Client: The target is a bacterial dihydroorotate dehydrogenase (quinone): MRDPYRIIWPLLRLIDPETAHRRALQALHLCECIPGQLGTEFLERAFAVRDPRLAVTAFGLRFPNPVGLAAGLDKDAHAPGAFAAMGCGFVEAGTVTPLPQPGNPRPRMFRLIEDAGLINRLGFPGVGVERVRARLWKWRDGLPGGAILGINIGKNSSTPLEAATTDYVAVFDAIYDLAGYVAINVSSPNTQGLRTLQARDALTTIAGAVIARRDLARRAIGRRIPVLVKISPDLDEPSLAAVIEACRDTGIDGLIATNTTTNREGLGSHHRGETGGLSGAPLSNRSRTVLDWLVREAGSNLPIVSVGGIMTAQDARQRLEAGATLVQVYTGMVYAGPALPGAICRELLRQ

The starting design is an 84-residue minibinder: MKEKKEKELKEIGVVFGFYFMKSKYALKNAKEEGDKELEKIHKEFYRFFKKMFFLIMKELLTEIGDKELLKWIEEEEFFDDEEE

Backbone model:
Amino acid sequence: MRDPYRIIWPLLRLIDPETAHRRALQALHLCECIPGQLGTEFLERAFAVRDPRLAVTAFGLRFPNPVGLAAGLDKDAHAPGAFAAMGCGFVEAGTVTPLPQPGNPRPRMFRLIEDAGLINRLGFPGVGVERVRARLWKWRDGLPGGAILGINIGKNSSTPLEAATTDYVAVFDAIYDLAGYVAINVSSPNTQGLRTLQARDALTTIAGAVIARRDLARRAIGRRIPVLVKISPDLDEPSLAAVIEACRDTGIDGLIATNTTTNREGLGSHHRGETGGLSGAPLSNRSRTVLDWLVREAGSNLPIVSVGGIMTAQDARQRLEAGATLVQVYTGMVYAGPALPGAICRELLRQ
Amino acid sequence: MKEKKEKELKEIGVVFGFYFMKSKYALKNAKEEGDKELEKIHKEFYRFFKKMFFLIMKELLTEIGDKELLKWIEEEEFFDDEEE
Repeated sequence: MRDPYRIIWPLLRLIDPETAHRRALQALHLCECIPGQLGTEFLERAFAVRDPRLAVTAFGLRFPNPVGLAAGLDKDAHAPGAFAAMGCGFVEAGTVTPLPQPGNPRPRMFRLIEDAGLINRLGFPGVGVERVRARLWKWRDGLPGGAILGINIGKNSSTPLEAATTDYVAVFDAIYDLAGYVAINVSSPNTQGLRTLQARDALTTIAGAVIARRDLARRAIGRRIPVLVKISPDLDEPSLAAVIEACRDTGIDGLIATNTTTNREGLGSHHRGETGGLSGAPLSNRSRTVLDWLVREAGSNLPIVSVGGIMTAQDARQRLEAGATLVQVYTGMVYAGPALPGAICRELLRQ
Repeated sequence: MKEKKEKELKEIGVVFGFYFMKSKYALKNAKEEGDKELEKIHKEFYRFFKKMFFLIMKELLTEIGDKELLKWIEEEEFFDDEEE
């Protein structure tokens, strides 16, 4: 049988990217709403590849497979159960901010078809942590297939950089009991000045405060919540080394590498001049270079979740072979379709 | 009025496109596993969602006036029917 995404993808291009995304999430959410788990069971029949040989232990957690949904695709936790039922081994909601905010003006997402890329300048639009908590409460006893729930946390655009720690702590305190892990986002290019929080002193302050709250949370719920940091692809080597040192000094459990890039070299699309973060195939080489550097310099004590330009099952295998502990997809699902996580799992089971 | 209809067709088309895709994958997997009962169930879902998706998209393309893409989608619908 021919892949139906061959027909779907050319027709999706008639629809602006954000509208198509929103309606796809709605279709997935409707599957979660069907009583008796029938909707999620049908999602599993269509998409999921389940096999115990795929399981990965990382951060003291058992991931059913190493393939996750990157933060940004399901910002407000609209369909985390559906993505887990589709075969993701973990699902990262967010970025979540303390208060609701509208994000940047639309249009704020652009398909770079000729480059197999996306540019986004979303600016953390979202419903705020209170509403995200209410949605995630449904999944407090676990996601389909035993998938791990990650929650990516950030600051509101209105919060000044010198007060940023307060926002990260506020989100952590509001959701820690629902999280399998928490990821600190200091790397989105779409919030002014946010990436300056990757500097050693700023990162140490924010990570230290969140880790202190994690230690209090352990006393409250009896389990240790891993805390990761998501970093920019655009850091130079001294800046990457400074991130590793801040993570070691504070007890951060791992890195997500990488967020999107502001680099525009080599693009053919007429959208190449749009401001925002670039993802997809154009990010692939840079994200791989950062992975290779981090594996060499950070060693096994700081595991890496690799993301950025994973467009095929082979891409994902290569990242894992290069030393990534886990991988995440976003733009690869846009171009290759929602069956990409299952295709990755099948690729990993070969041999 | 025309703009509202186009918007509604686009939005409904995304939803039915997802269910067409889901049902086709589920049918493929039921066939490969040899599960005849699931194959029968998912074949009916596939037939329904395929029919609805192609109706919605043909209506959209007629409203937009894209004759080339309308011809292409009619050819793709015919080819997909032969694979059944």

Where do they meet?

Consultant: Mostly along the target's N-terminal helices, a largely hydrophobic surface edged with arginines, and around its Pro338 and Ala339. The binder lays its first helix across this site, supported by the second and third. All structures and binding effects here are computed, with no experimental measurement behind them. Each candidate is compared with the reference, the best design so far.

Client: What happens when the binder takes F20Y, M21E and H42Y?

Consultant: It ranks far worse, with no reliable pose. In the reference, binder Phe20 and Met21 flank target Pro4, and binder His42 touches target Phe42. Adding polarity around that proline may be costly, but the three mutations cannot be separated.

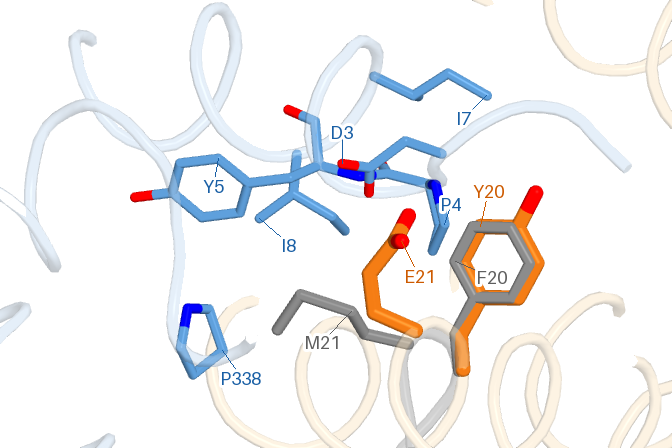
M21E and F20Y overlaid on the reference pose near target Pro4, Tyr5 and Ile8, with old side chains gray, new ones orange and target residues blue. Only one of the repeated predictions is pictured each time, with dashes for its possible hydrogen bonds; the text goes by what most predictions agree on, which may be fewer bonds.

Client: And F54W, in the second helix?

Consultant: The predicted effect is strongly negative. Binder Phe54 rests against target Ile7, whereas the tryptophan version cannot be placed with confidence. The larger ring may not fit there.

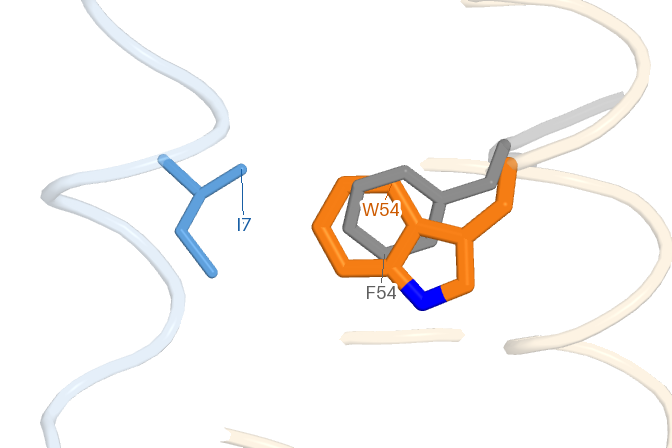
F54W beside target Ile7.

Client: How about M21E with K24F?

Consultant: That ranks worse. Binder Glu21 gains a hydrogen bond to the backbone of target Tyr5, but loses methionine's contact with target Pro4 and sits near the like-charged Asp3. Binder Phe24 spreads over target Met1 through Pro4, giving up lysine's hydrogen bond to the Arg2 backbone. Charge repulsion is a plausible cost, though neither mutation is isolated.

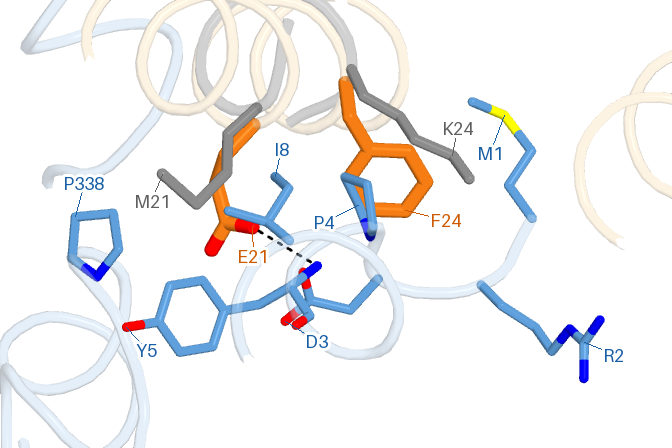
M21E and K24F near target Met1 through Tyr5 and Pro338.

Client: What do L27M, N29Q and L61Y do?

Consultant: The candidate ranks far worse and has no dependable pose. Binder Leu27 touches target Met1, and binder Leu61 only grazes target Leu11 and Leu14. Binder Asn29 hydrogen-bonds to the backbone of target Arg45 and Ala46, a geometry that a longer amide might spoil.

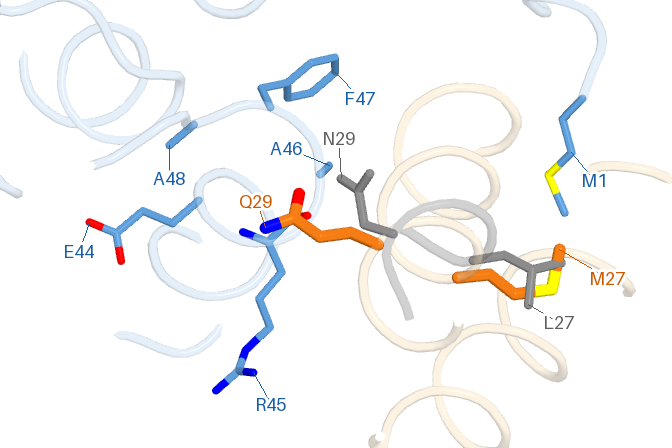
N29Q and L27M with target Met1, Arg45 and Ala46.

Client: What about Y25R alone?

Consultant: The predicted effect is sharply negative, and the binding mode becomes uncertain. Binder Tyr25 hydrogen-bonds to target Asp3 while its ring nestles among Pro4, Ala46, Phe47 and Ala339. Arginine could pair with the aspartate, but in this setting it apparently cannot replace the ring.

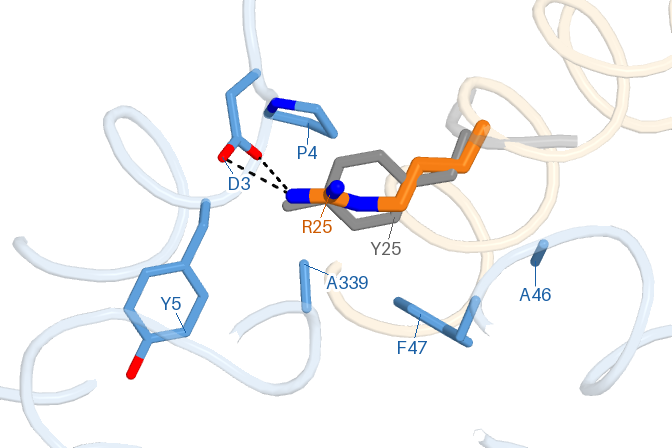
Y25R among target Asp3, Pro4, Ala46, Phe47 and Ala339.

Client: Suppose Y19F accompanies Y25R?

Consultant: Again it ranks far worse, without a credible pose. Binder Tyr19 hydrogen-bonds to the backbone of target Ala27, using a hydroxyl that phenylalanine lacks. Since Y25R alone is already so damaging, this says little about Y19F.

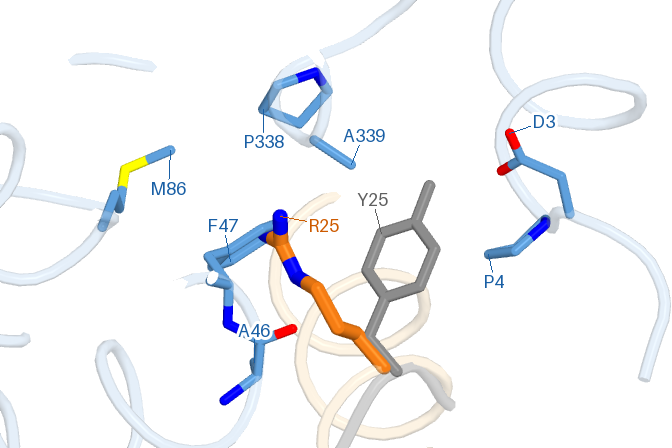
Y25R overlaid on the reference pose near target Asp3, Phe47 and Ala339.

Client: And M21E together with Y25R?

Consultant: This pair has a large negative predicted effect, and no trustworthy complex emerges. It puts charges at neighboring binder positions that both cover target Pro4. Although a helical turn apart and able in principle to pair, they show no compensation here.

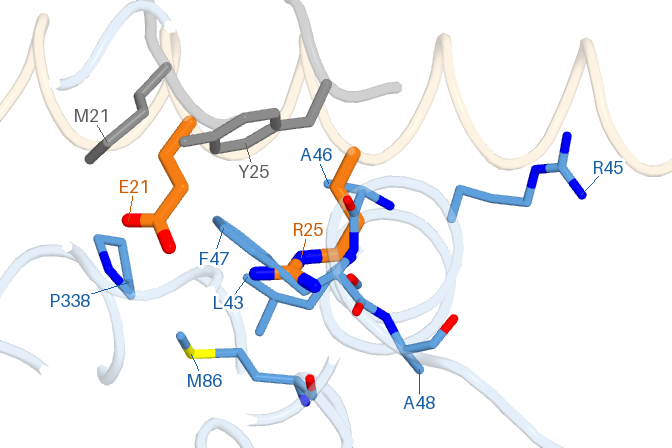
Y25R and M21E overlaid on the reference pose near target Ala46, Phe47 and Pro338.

Client: How does M21L fare?

Consultant: It ranks far worse. Binder Leu21 keeps methionine's contacts with target Pro4, Tyr5 and Pro338 and adds Ile8 and Phe47. However, binder Lys24 loses its hydrogen bond to target Arg2, and binder Tyr25 and Leu27 no longer lean on target Asp3 and Met1, respectively. The branched side chain may unsettle the fit around the target's N-terminus, so hydrophobicity alone seems insufficient.

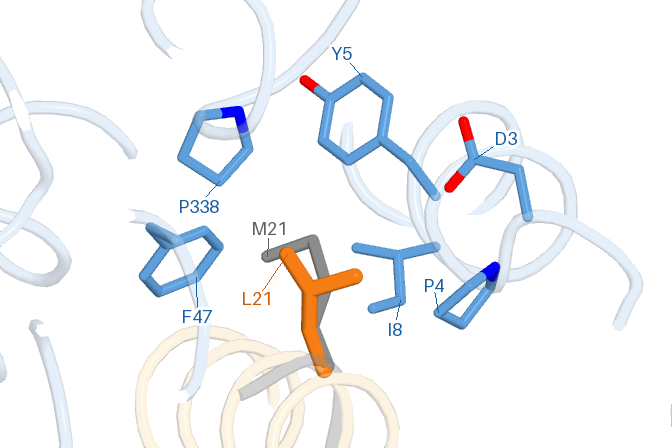
M21L among target Pro4, Tyr5, Ile8, Phe47 and Pro338.

Client: What about E84L, at the binder's C-terminus?

Consultant: The predicted effect is positive, making this the new reference. Neither glutamate nor leucine holds a steady contact with the target, and elsewhere binder Tyr19 merely loses touch with target Cys31. The contacts do not explain the gain.

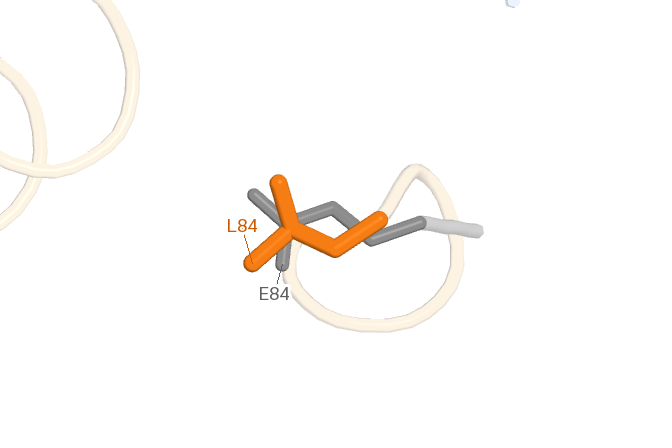
E84L, with no target residue close enough to draw.

Client: What comes of adding K24F and F45V?

Consultant: The ranking is essentially unchanged, so neither is kept. Binder Phe24 again trades a backbone hydrogen bond for coverage of target Met1 through Pro4, while binder Val45 no longer reaches target Phe42. The effects could cancel or both be small.

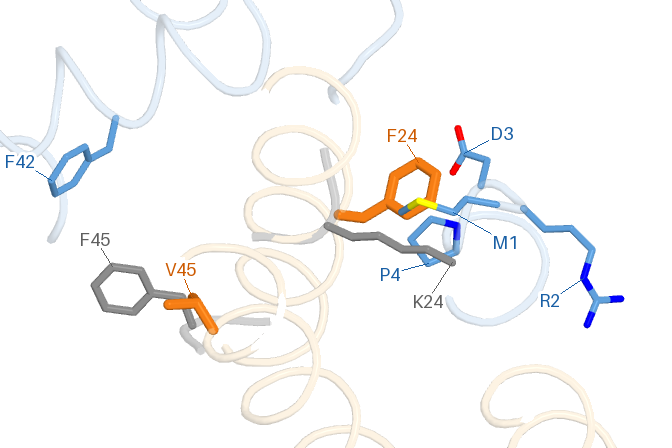
K24F and F45V with target Met1 through Pro4 and Phe42.

Client: And L27A with K28F?

Consultant: That ranks better, and both join E84L in the reference. Binder Leu27 only brushes target Met1, so alanine sacrifices little. Binder Phe28 meets Met1 as lysine does, and an aromatic ring may be a better partner for methionine's nonpolar side chain. The credit belongs to the pair.

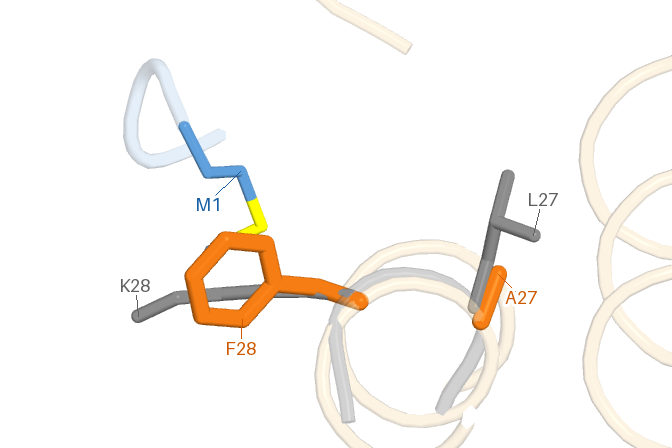
K28F and L27A beside target Met1.

Client: How do Y19F, M21E and F78K compare?

Consultant: They rank far worse, leaving the pose unresolved. Binder Tyr19 loses the hydroxyl that bonds to target Ala27, and a charge replaces binder Met21 amid target Pro4, Tyr5, Ile8 and Pro338. Binder Phe78 has no steady target contact, though it could matter to the fold. Any of them might contribute.

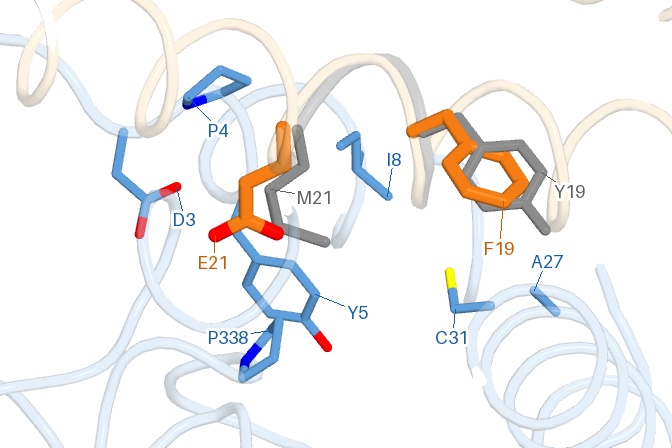
M21E and Y19F near target Pro4, Tyr5, Ala27 and Pro338.

Client: What about F28L, N29Y and L38V?

Consultant: The predicted effect is heavily negative, with no convincing placement. Binder Phe28 and Leu38, which touch target Met1 and Arg45 respectively, both shrink, and a bulky ring replaces binder Asn29. Losing its bonds to the target backbone may matter, as with N29Q, but neither substitution appears alone.

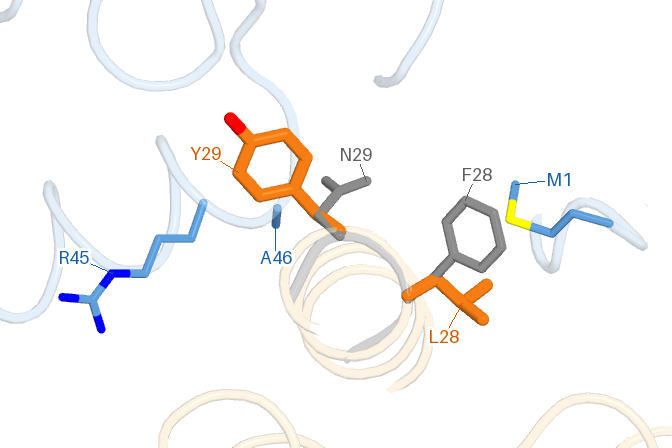
N29Y and F28L near target Met1, Arg45 and Ala46.

Client: How does Y25R behave on the current reference?

Consultant: It still ranks far worse and yields no secure pose. Binder Tyr25 now touches target Met1 as well as its earlier partners, and the mutations kept so far do not make up for replacing it.

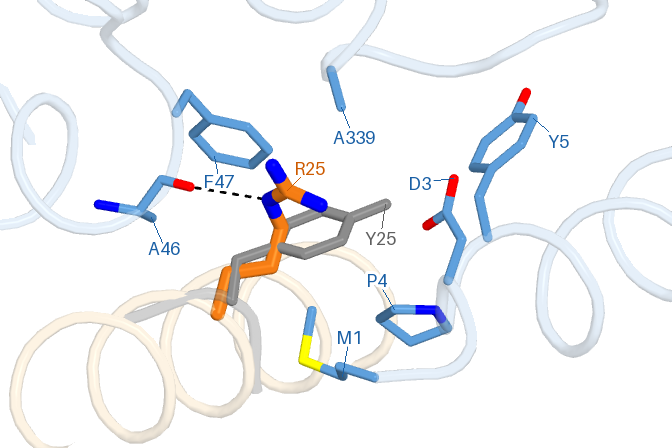
Y25R among target Met1, Asp3, Pro4, Phe47 and Ala339.

Client: And K22A, K24F and W72F together?

Consultant: The predicted effect is positive, and all three enter the reference. Binder Lys22 lies against target Leu43, Ala46 and Phe47, while Ala22 touches Phe42 and Phe47. Binder Ser23 and Ala26 also reach target Phe42, as binder Phe45 lets go, suggesting that removing the long, charged side chain lets that ring settle against the first helix. Binder Phe24 covers target Met1 and Pro4, without lysine's hydrogen bond. Binder Phe72 keeps target Ile7 and Pro10 but releases Leu11, which binder Leu61 now meets. No single mutation can claim the gain.

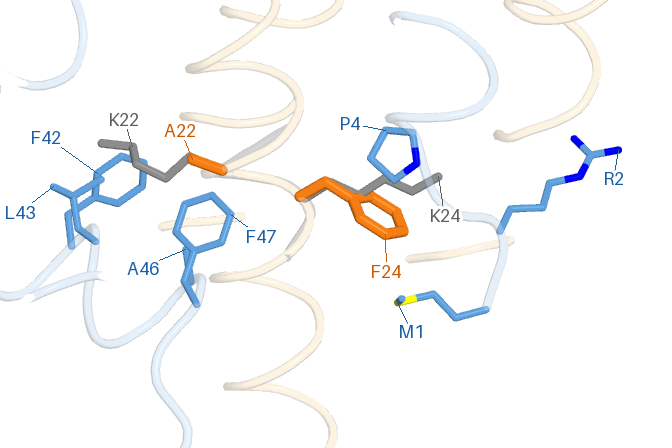
K22A and K24F near target Met1, Pro4, Phe42 and Phe47.

Client: What do V15I, M21E and Y25R do?

Consultant: The predicted effect is neutral, so the reference stands. Binder Ile15 touches target Arg23 and Ala27, as valine does. Binder Glu21 sits near the like-charged target Asp3, but binder Arg25 forms a salt bridge with that aspartate and retains the tyrosine's nonpolar partners. Arginine may offset the repulsion, yet the same pair ranks far worse on the starting design. Tolerance therefore seems to depend on the surrounding residues, perhaps Ile15 or the mutations carried forward.

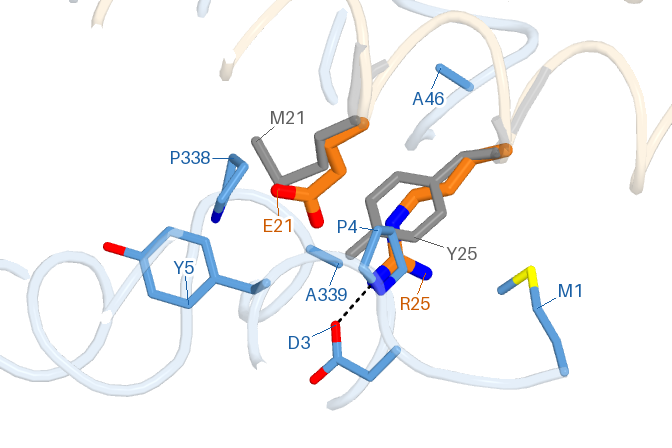
Y25R and M21E near target Asp3, Pro4, Tyr5 and Pro338.

Client: Which design is best overall?

Consultant: The one carrying K22A, K24F, L27A, K28F, W72F and E84L. It ranks far better than the start and has a confidently predicted interface: MKEKKEKELKEIGVVFGFYFMASFYAAFNAKEEGDKELEKIHKEFYRFFKKMFFLIMKELLTEIGDKELLKFIEEEEFFDDEEL

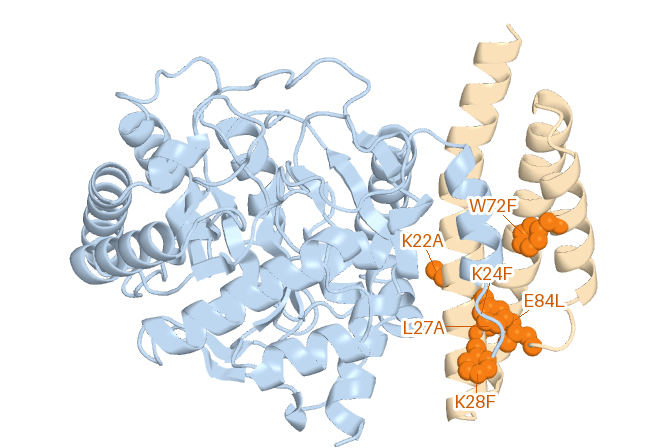
The final complex, with the target pale blue, the binder pale orange and side chains that differ from the start as orange spheres.

Client: So what does this target want from a binder?

Consultant: The predictions favor a helix with a mostly nonpolar face. Binder Val14, Val15 and Phe18 cover the target from Ala20 to Leu28, while binder Phe20 and Met21 enclose target Pro4. Flexible methionine is preferred at 21, and tyrosine is the dependable choice at 25, combining a ring against target Phe47 with a hydrogen bond to Asp3. As parts of combinations, a small residue at 22 beside target Phe42 and aromatics at 24 and 28 over target Met1 are favored.

Hydrophobic binder residues at 53, 57, 61, 72 and 73 cover target Ile7 through Leu11. Binder Tyr19 and Asn29 bond to the target backbone, and binder Glu11, Glu33 and Glu76 pair with target Arg23, Arg45 and Arg6, although their individual value is untested.

The predictions argue against leucine at binder position 21, tryptophan at 54 and arginine introduced alone at 25. Charges at 21 and 25 are tolerated together in just one setting, and bring no predicted gain even there.